# Interface changes in a nanobody designed against MbtH

The target is the bacterial antibiotic synthesis protein MbtH. Its site comprises a helix, the loop-rich stretch that follows, and a nearby strand.

Target sequence: MNTEDSLDAVIYKVVVNHEEQYSIWPQDRENPLGWQDIGKSGTKDECLSYIKEIWIDMVPLSLRSKA

Starting nanobody sequence: EVQLVESGGGLVQPGGSLTLSCAASGFTDDSDPYAWYRQAPGKKRELVAGISGSGRTKYMDSVKGRFTISRDNAKNSVYLQMNSLRAEDTAVYYCATLAERGGILYPVWGQGTLVTVSS

Structure prediction before any mutation:
């Protein structure tokens, strides 16, 4: 069926929504509705590590005390 | 799944100190970021301090120089040292982290610990 080598080769991109929430998405797919590229791509682990470095304020933007 | 439990809240006089603890359990990672938030009655939850996966820290302006966030990965714990406490620091304090499921990162929150600064 599927092989392990295809999982290691998959390239993801980091996407963000208007609430400043972050996720990953396969680089070769159109962004989900409401999400935009931020210009970071790489392996799954590289993208997740990047998000863990930048997503410090975890409250959705609309709910933060400073609107 | 990840669970967070805060402790160390209590009643303290202005100018006093408290240390808050956040114990993480479940599927945790040394690179997980953590943050402390607070919410006073009738106000929105606000970021107090954060620590990134690499250990970089961030503080809201009103607590800089008074509060210190730190982590101890061996104990899966995060701390908030609060010094020079003021009445305006009265709030429920929440710990937060990012968890992963299926490649998706999402916030996880603790139940909170109450800090009251009153003479």

All structures and binding effects described here are computed, not measured. Numbering is sequential along each chain and follows no antibody scheme. Each variant changes the binder and is compared with its parent, the working design, which is the best so far.

## CDR1 and CDR3

Leu98→Phe changes a CDR3 residue that rests against target Trp55 and Met58. Per the model, it probably lowers affinity sharply. No reliable binding mode emerges, so contacts cannot explain the result, though the ring may be too bulky here.

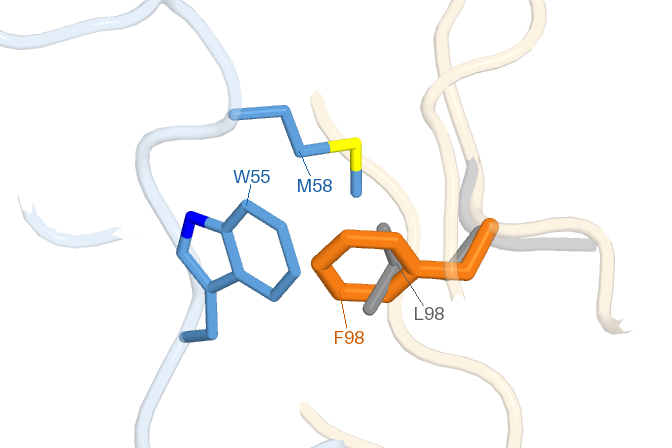
Leu98→Phe beside target Trp55 and Met58, with the old side chain gray, the new one orange and target residues blue. Each close-up shows one of several predicted models, with close polar atoms joined by dashes; the text goes by what most predictions agree on, which may be fewer bonds.

Ser31→Asp replaces a CDR1 serine that only grazes target Lys52. The prediction is an improvement, and the change is carried forward. Asp31 forms a salt bridge with that lysine and a hydrogen bond to target Ser49, while binder Asp29 also pairs with the lysine. Negative charge likely suits this part of the helix.

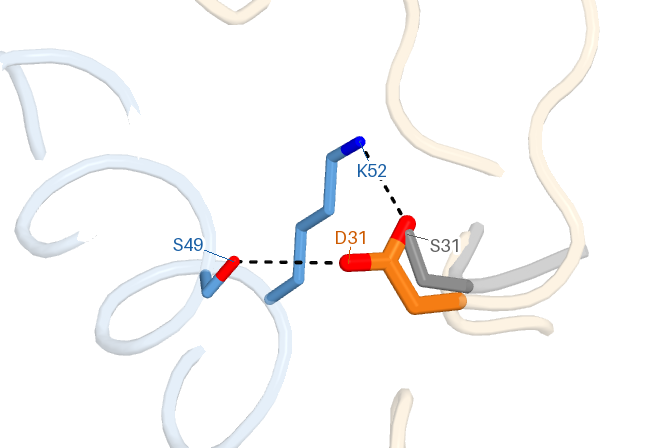
Ser31→Asp beside target Ser49 and Lys52.

Asp29→Ser, Ile104→Trp and Leu105→Val come together. Asp29 pairs with target Lys52, Ile104 brushes target Ser23, and Leu105 lies against target Leu48, Ile51 and Lys52. This variant is predicted to be affinity-enhancing and becomes the working design. Ser29 gives up the salt bridge, but Trp104 covers target Ser23, Trp25, Pro32 and Trp35. Val105 meets target Ile51 and Trp55, and the backbones of binder Val105 and Gly103 bond to target Ser23 and Ile24, respectively. Engaging the strand plausibly supplies the gain, although no change is isolated.

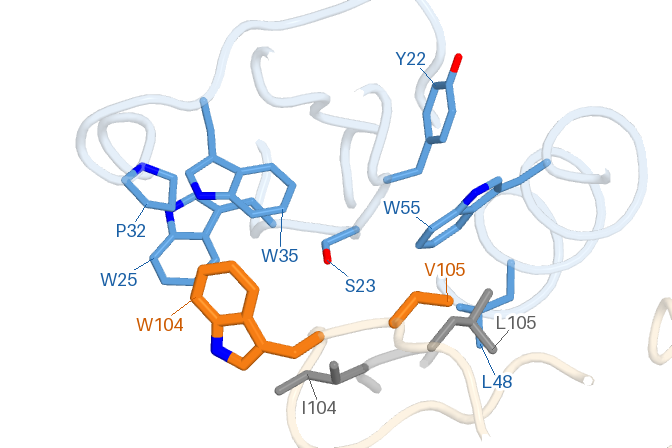
Leu105→Val and Ile104→Trp among target Ser23, Trp25, Pro32, Trp35 and Trp55.

## The target helix and its neighboring strand

Ser52→Asp, Leu98→Val and Val105→Asn alter a hydrogen-bond partner of target Glu53 and nonpolar residues touching target Trp55. With these changes, the binder is expected to bind far more loosely. The model cannot place it reliably; charge repulsion and poorer nonpolar packing are possible causes.

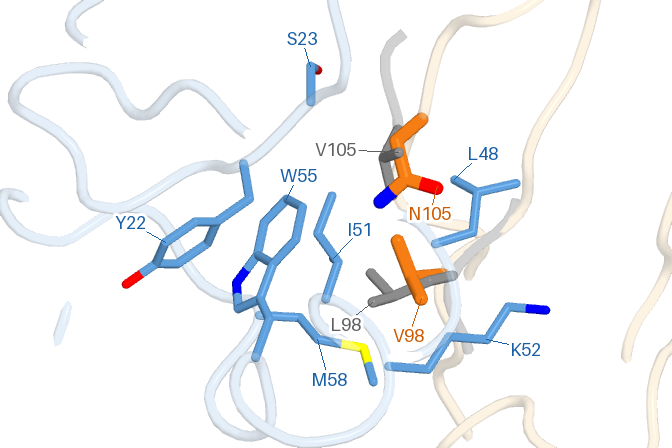
Val105→Asn and Leu98→Val, laid onto the earlier design's pose, near target Ser23, Ile51, Trp55 and Met58.

Pro33→Gly, Gly53→Ile and Arg56→Trp affect, respectively, packing against target Lys52 and Met58, a backbone bond to target Lys52, and a salt bridge with target Glu53. According to the model, affinity probably falls steeply. Ile53 lies along the helix, but Gly33 and Trp56 make little contact, and binder Asp31 loses its polar interactions. The added packing apparently cannot replace what is lost.

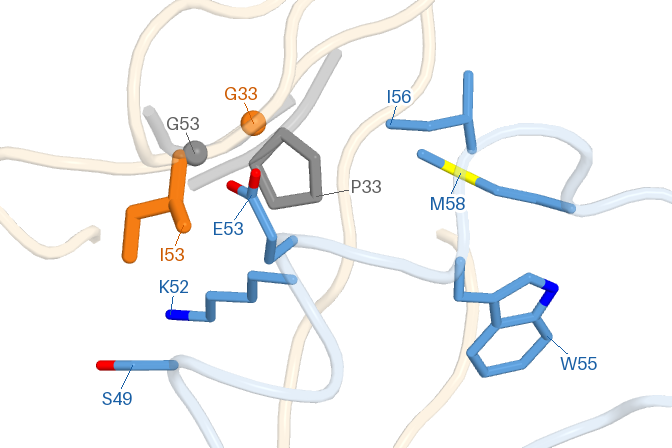
Gly53→Ile and Pro33→Gly near target Ser49, Lys52, Glu53 and Met58.

Ser52→Thr, Glu100→Tyr and Trp104→Val replace partners of target Glu53, Lys44 and the Trp25 patch, respectively. In summary, the prediction is a large setback. Thr52 keeps the serine's contacts, Tyr100 trades a salt bridge for packing, and Val104 scarcely reaches the target. Binder Gly53 and Gly103 also lose their bonds to the target backbone, so several losses may contribute.

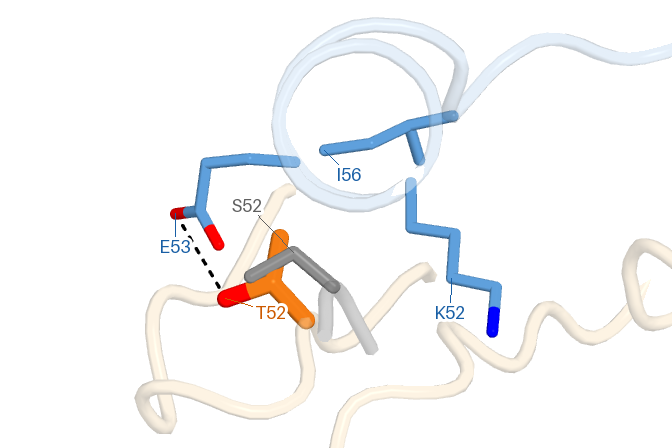
Ser52→Thr beside target Lys52, Glu53 and Ile56.

Asp31→Ser, Trp104→Val and Val105→Leu alter the charged partner of target Lys52 and the CDR3 pair against target Ser23. The variant is computed to be affinity-lowering. Ser31 and Val104 largely disengage, and Leu105 returns to the helix. Weaker holds on both the lysine and the strand are a likely cause.

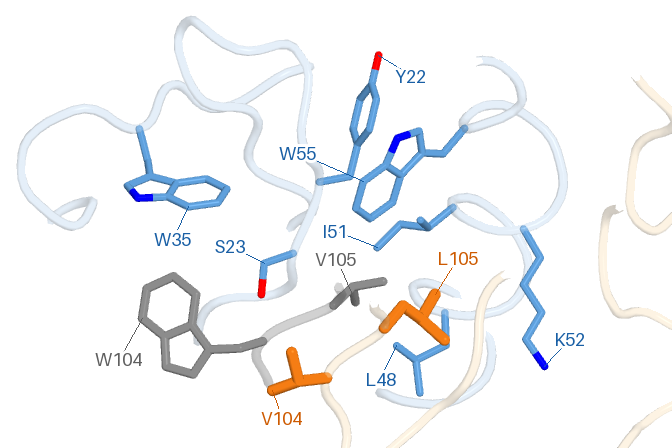
Val105→Leu and Trp104→Val near target Ser23, Trp35, Leu48, Ile51 and Lys52.

## Around target Trp55, Ile56 and Met58

Ala96→Met enlarges a residue in marginal contact with target Met58. With methionine in place, modelled binding is much looser. Met96 reaches target Trp55, but the binder shifts and its Tyr37 loses hydrogen bonds to target Asp57 and Met58. The longer side chain may push the framework out of position.

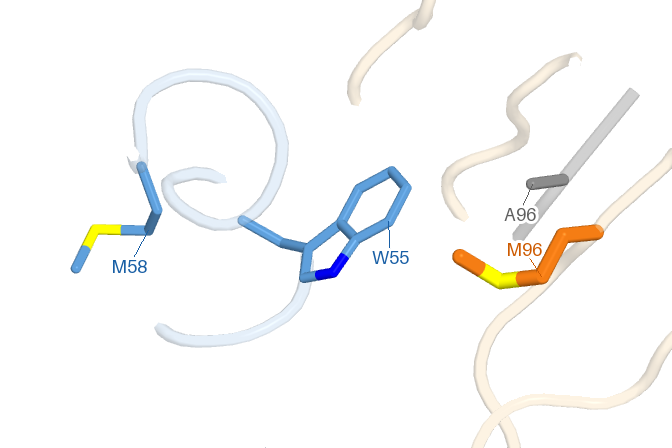
Ala96→Met beside target Trp55 and Met58.

Thr97→Met changes another residue at the edge of target Met58. The model indicates a probable large drop in affinity. Met97 remains peripheral, so its own contacts offer no explanation. Losses at binder Asp31, Pro33 and Trp104 suggest an indirect effect on loop shape.

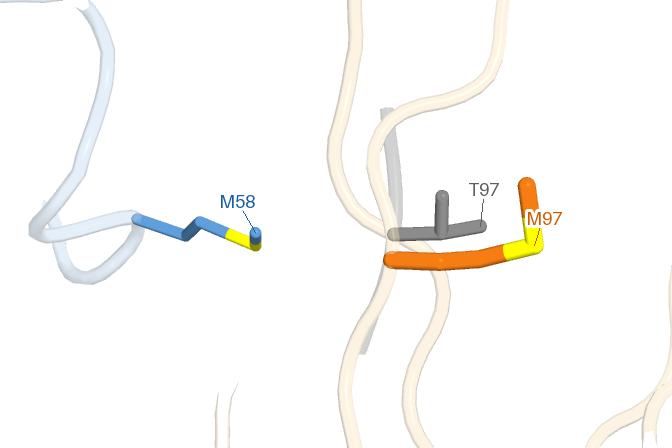
Thr97→Met near target Met58.

Gly50→Tyr adds a ring where CDR2 only skims target Ile56. The computed outcome is a roughly neutral change, which is not retained. Tyr50 contacts that isoleucine and bonds to the backbone of target Lys52, while binder Ser52 and Gly53 lose hydrogen bonds to the helix. Gains and losses may cancel.

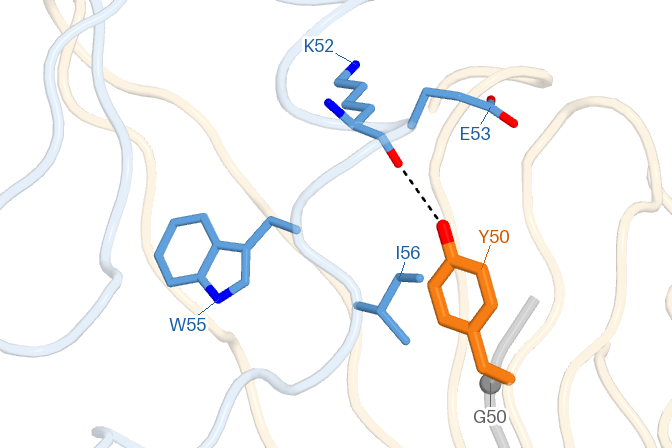
Gly50→Tyr beside target Lys52, Glu53 and Ile56.

## The strand edge and target Glu53

Gly53→His, Gly103→Met and Pro107→Ile replace glycines bonded to the target backbone at Lys52 and Ile24, and a proline against target Trp55 and Met58. The model classes this variant as strongly affinity-lowering. His53 and Met103 keep those bonds and add packing, but Ile107 leaves target Trp55 and binder Asp31 loses its polar contacts. These glycines and the proline may help shape the loops.

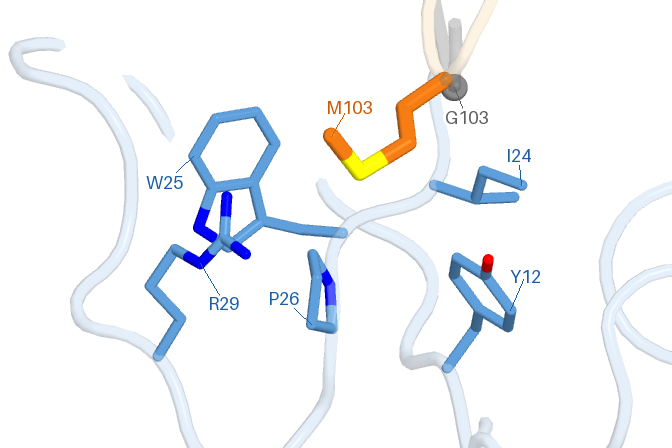
Gly103→Met beside target Tyr12, Ile24, Trp25 and Pro26.

Asp31→Ser, Ser52→Thr and Val105→Leu change partners of target Lys52, Glu53 and Ser23, respectively. Once they are made, the binder is predicted to bind much more loosely. Thr52 preserves local contacts, but Ser31 lacks the salt bridge and Leu105 favors the helix. Binder Gly103 and Trp104 lose contacts with target Ile24 and Trp25, suggesting that the tryptophan needs support from its surroundings.

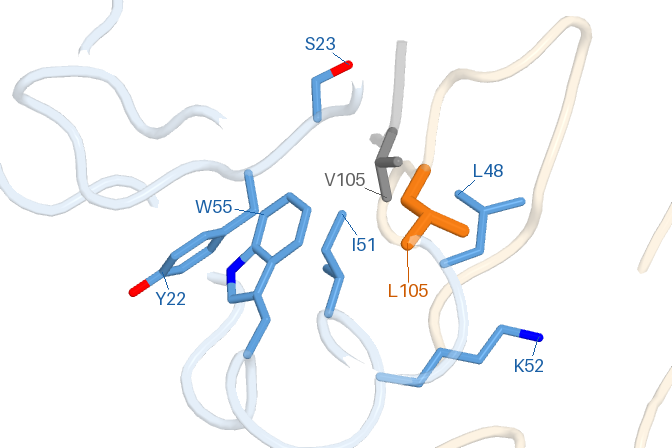
Val105→Leu among target Ser23, Leu48, Ile51 and Lys52.

Ser54→Val replaces a serine that bonds to target Glu53 through both side chain and backbone. Per the model, it probably weakens binding greatly. Val54 hardly meets the glutamate, which also loses its hydrogen bond with binder Ser52 and salt bridge with binder Arg56. The hydroxyl appears to organize this polar cluster.

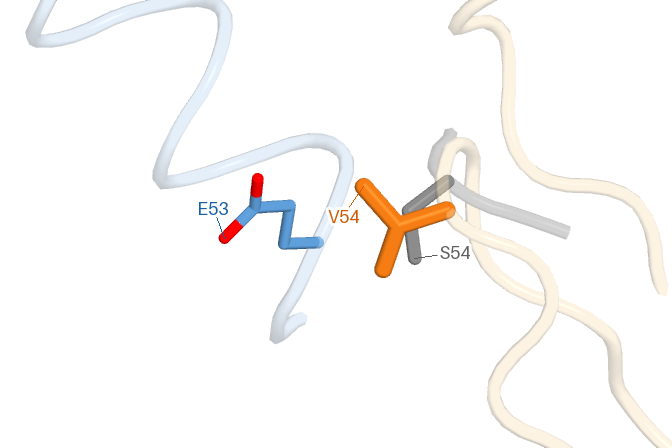
Ser54→Val beside target Glu53.

Ser52→Gly removes a side chain that bonds to target Glu53 and touches target Ile56. The predicted result is a major setback. Gly52 makes only faint contact, and binder Gly53 and Arg56 lose bonds to the target backbone. Glycine may leave CDR2 too flexible.

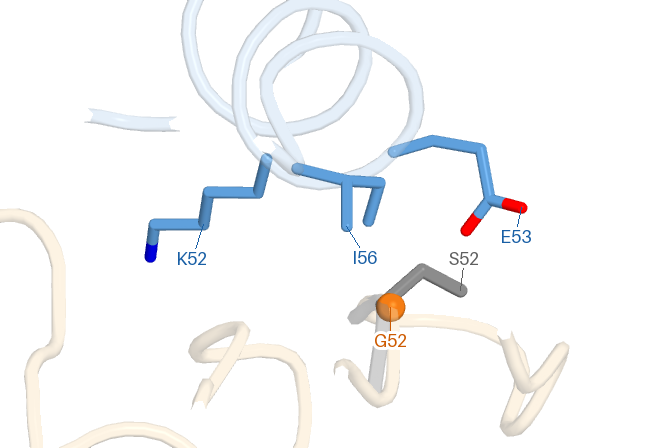
Ser52→Gly near target Lys52, Glu53 and Ile56.

## Loop bases and flanking contacts

Ser29→Asp, Tyr34→Ser and Ala96→Ile change residues with little contact, the first near target Lys52 and the others near target Met58. The variant is predicted to be strongly affinity-lowering. Asp29 regains its salt bridge and Ile96 meets the methionine, but binder Asp31, Gly103 and Trp104 lose contacts. Altered packing beneath the loops may be responsible.

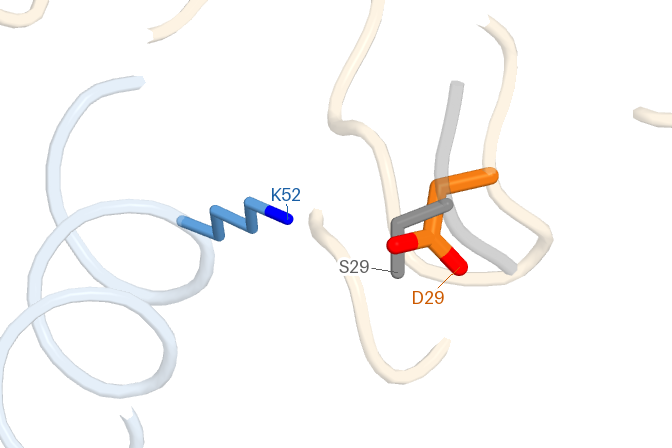
Ser29→Asp beside target Lys52.

Ile51→Tyr, Thr97→Tyr and Glu100→Trp replace residues that graze target Ile56 and Met58 and a glutamate paired with target Lys44. With these rings added, the binder is expected to bind far less tightly. No dependable complex is obtained, leaving crowding and loss of charge pairing as conjectures.

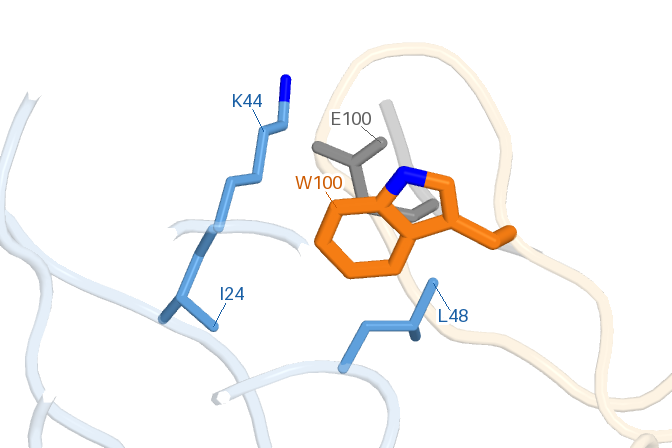
Glu100→Trp near target Ile24, Lys44 and Leu48.

Gly50→Trp again changes the glycine that skims target Ile56. Per the model, it probably boosts affinity, and it is retained. Trp50 lies against target Glu53 and Ile56, while binder Lys58 gains contact with target Ile56 and binder Trp109 with target Met58. Binder Ser52 lets go of the glutamate and binder Pro33 of the methionine. The indole, broader than tyrosine's ring, may bury enough surface to outweigh these losses.

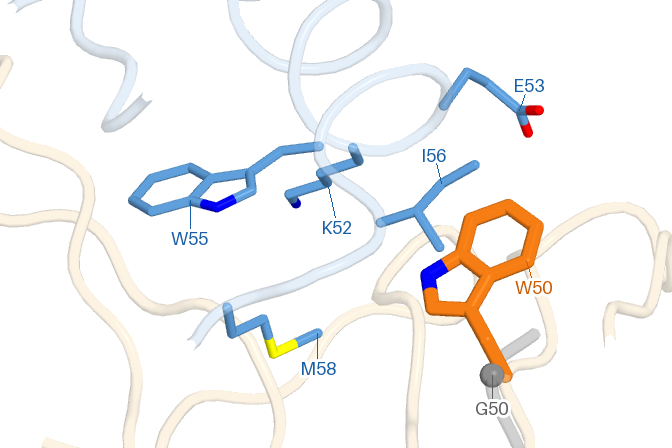
Gly50→Trp near target Glu53, Ile56 and Met58.

## The whole interface

The best design carries Asp29→Ser, Ser31→Asp, Gly50→Trp, Ile104→Trp and Leu105→Val. It is predicted to bind far better than the start, with a confidently modelled interface.

Final sequence: EVQLVESGGGLVQPGGSLTLSCAASGFTSDDDPYAWYRQAPGKKRELVAWISGSGRTKYMDSVKGRFTISRDNAKNSVYLQMNSLRAEDTAVYYCATLAERGGWVYPVWGQGTLVTVSS

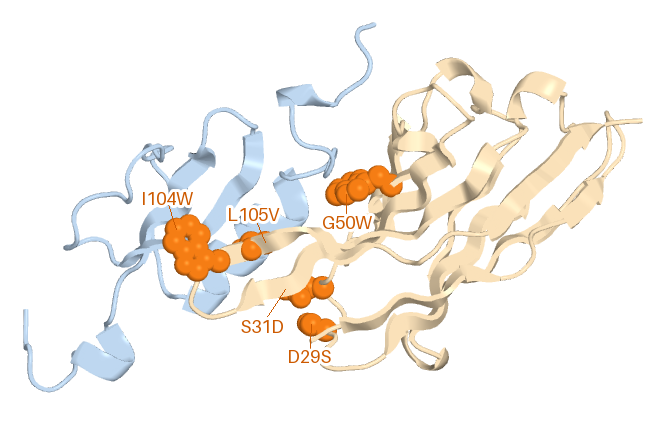
The final complex, with the target pale blue, the binder pale orange and side chains that differ from the start as orange spheres.

Along the helix, the predictions favor complementary polar groups: binder Asp31 and Asp32 at target Lys52, binder Glu100 at target Lys44, and binder Ser54 and Arg56 at target Glu53. Around target Trp55 and Met58, they favor the moderately sized nonpolar side chains of binder Leu98 and Pro107, with binder Tyr37 hydrogen bonding nearby. Tryptophan suits binder position 50, over target Ile56. Binder Trp104 and Val105 suit the strand, although they are supported only in combination.

The predictions disfavor phenylalanine at binder position 98, methionine at 96 or 97, glycine at 52 and valine at 54. Extra packing generally fails to help in these models when it displaces the binder or pulls its Asp31 away from the helix.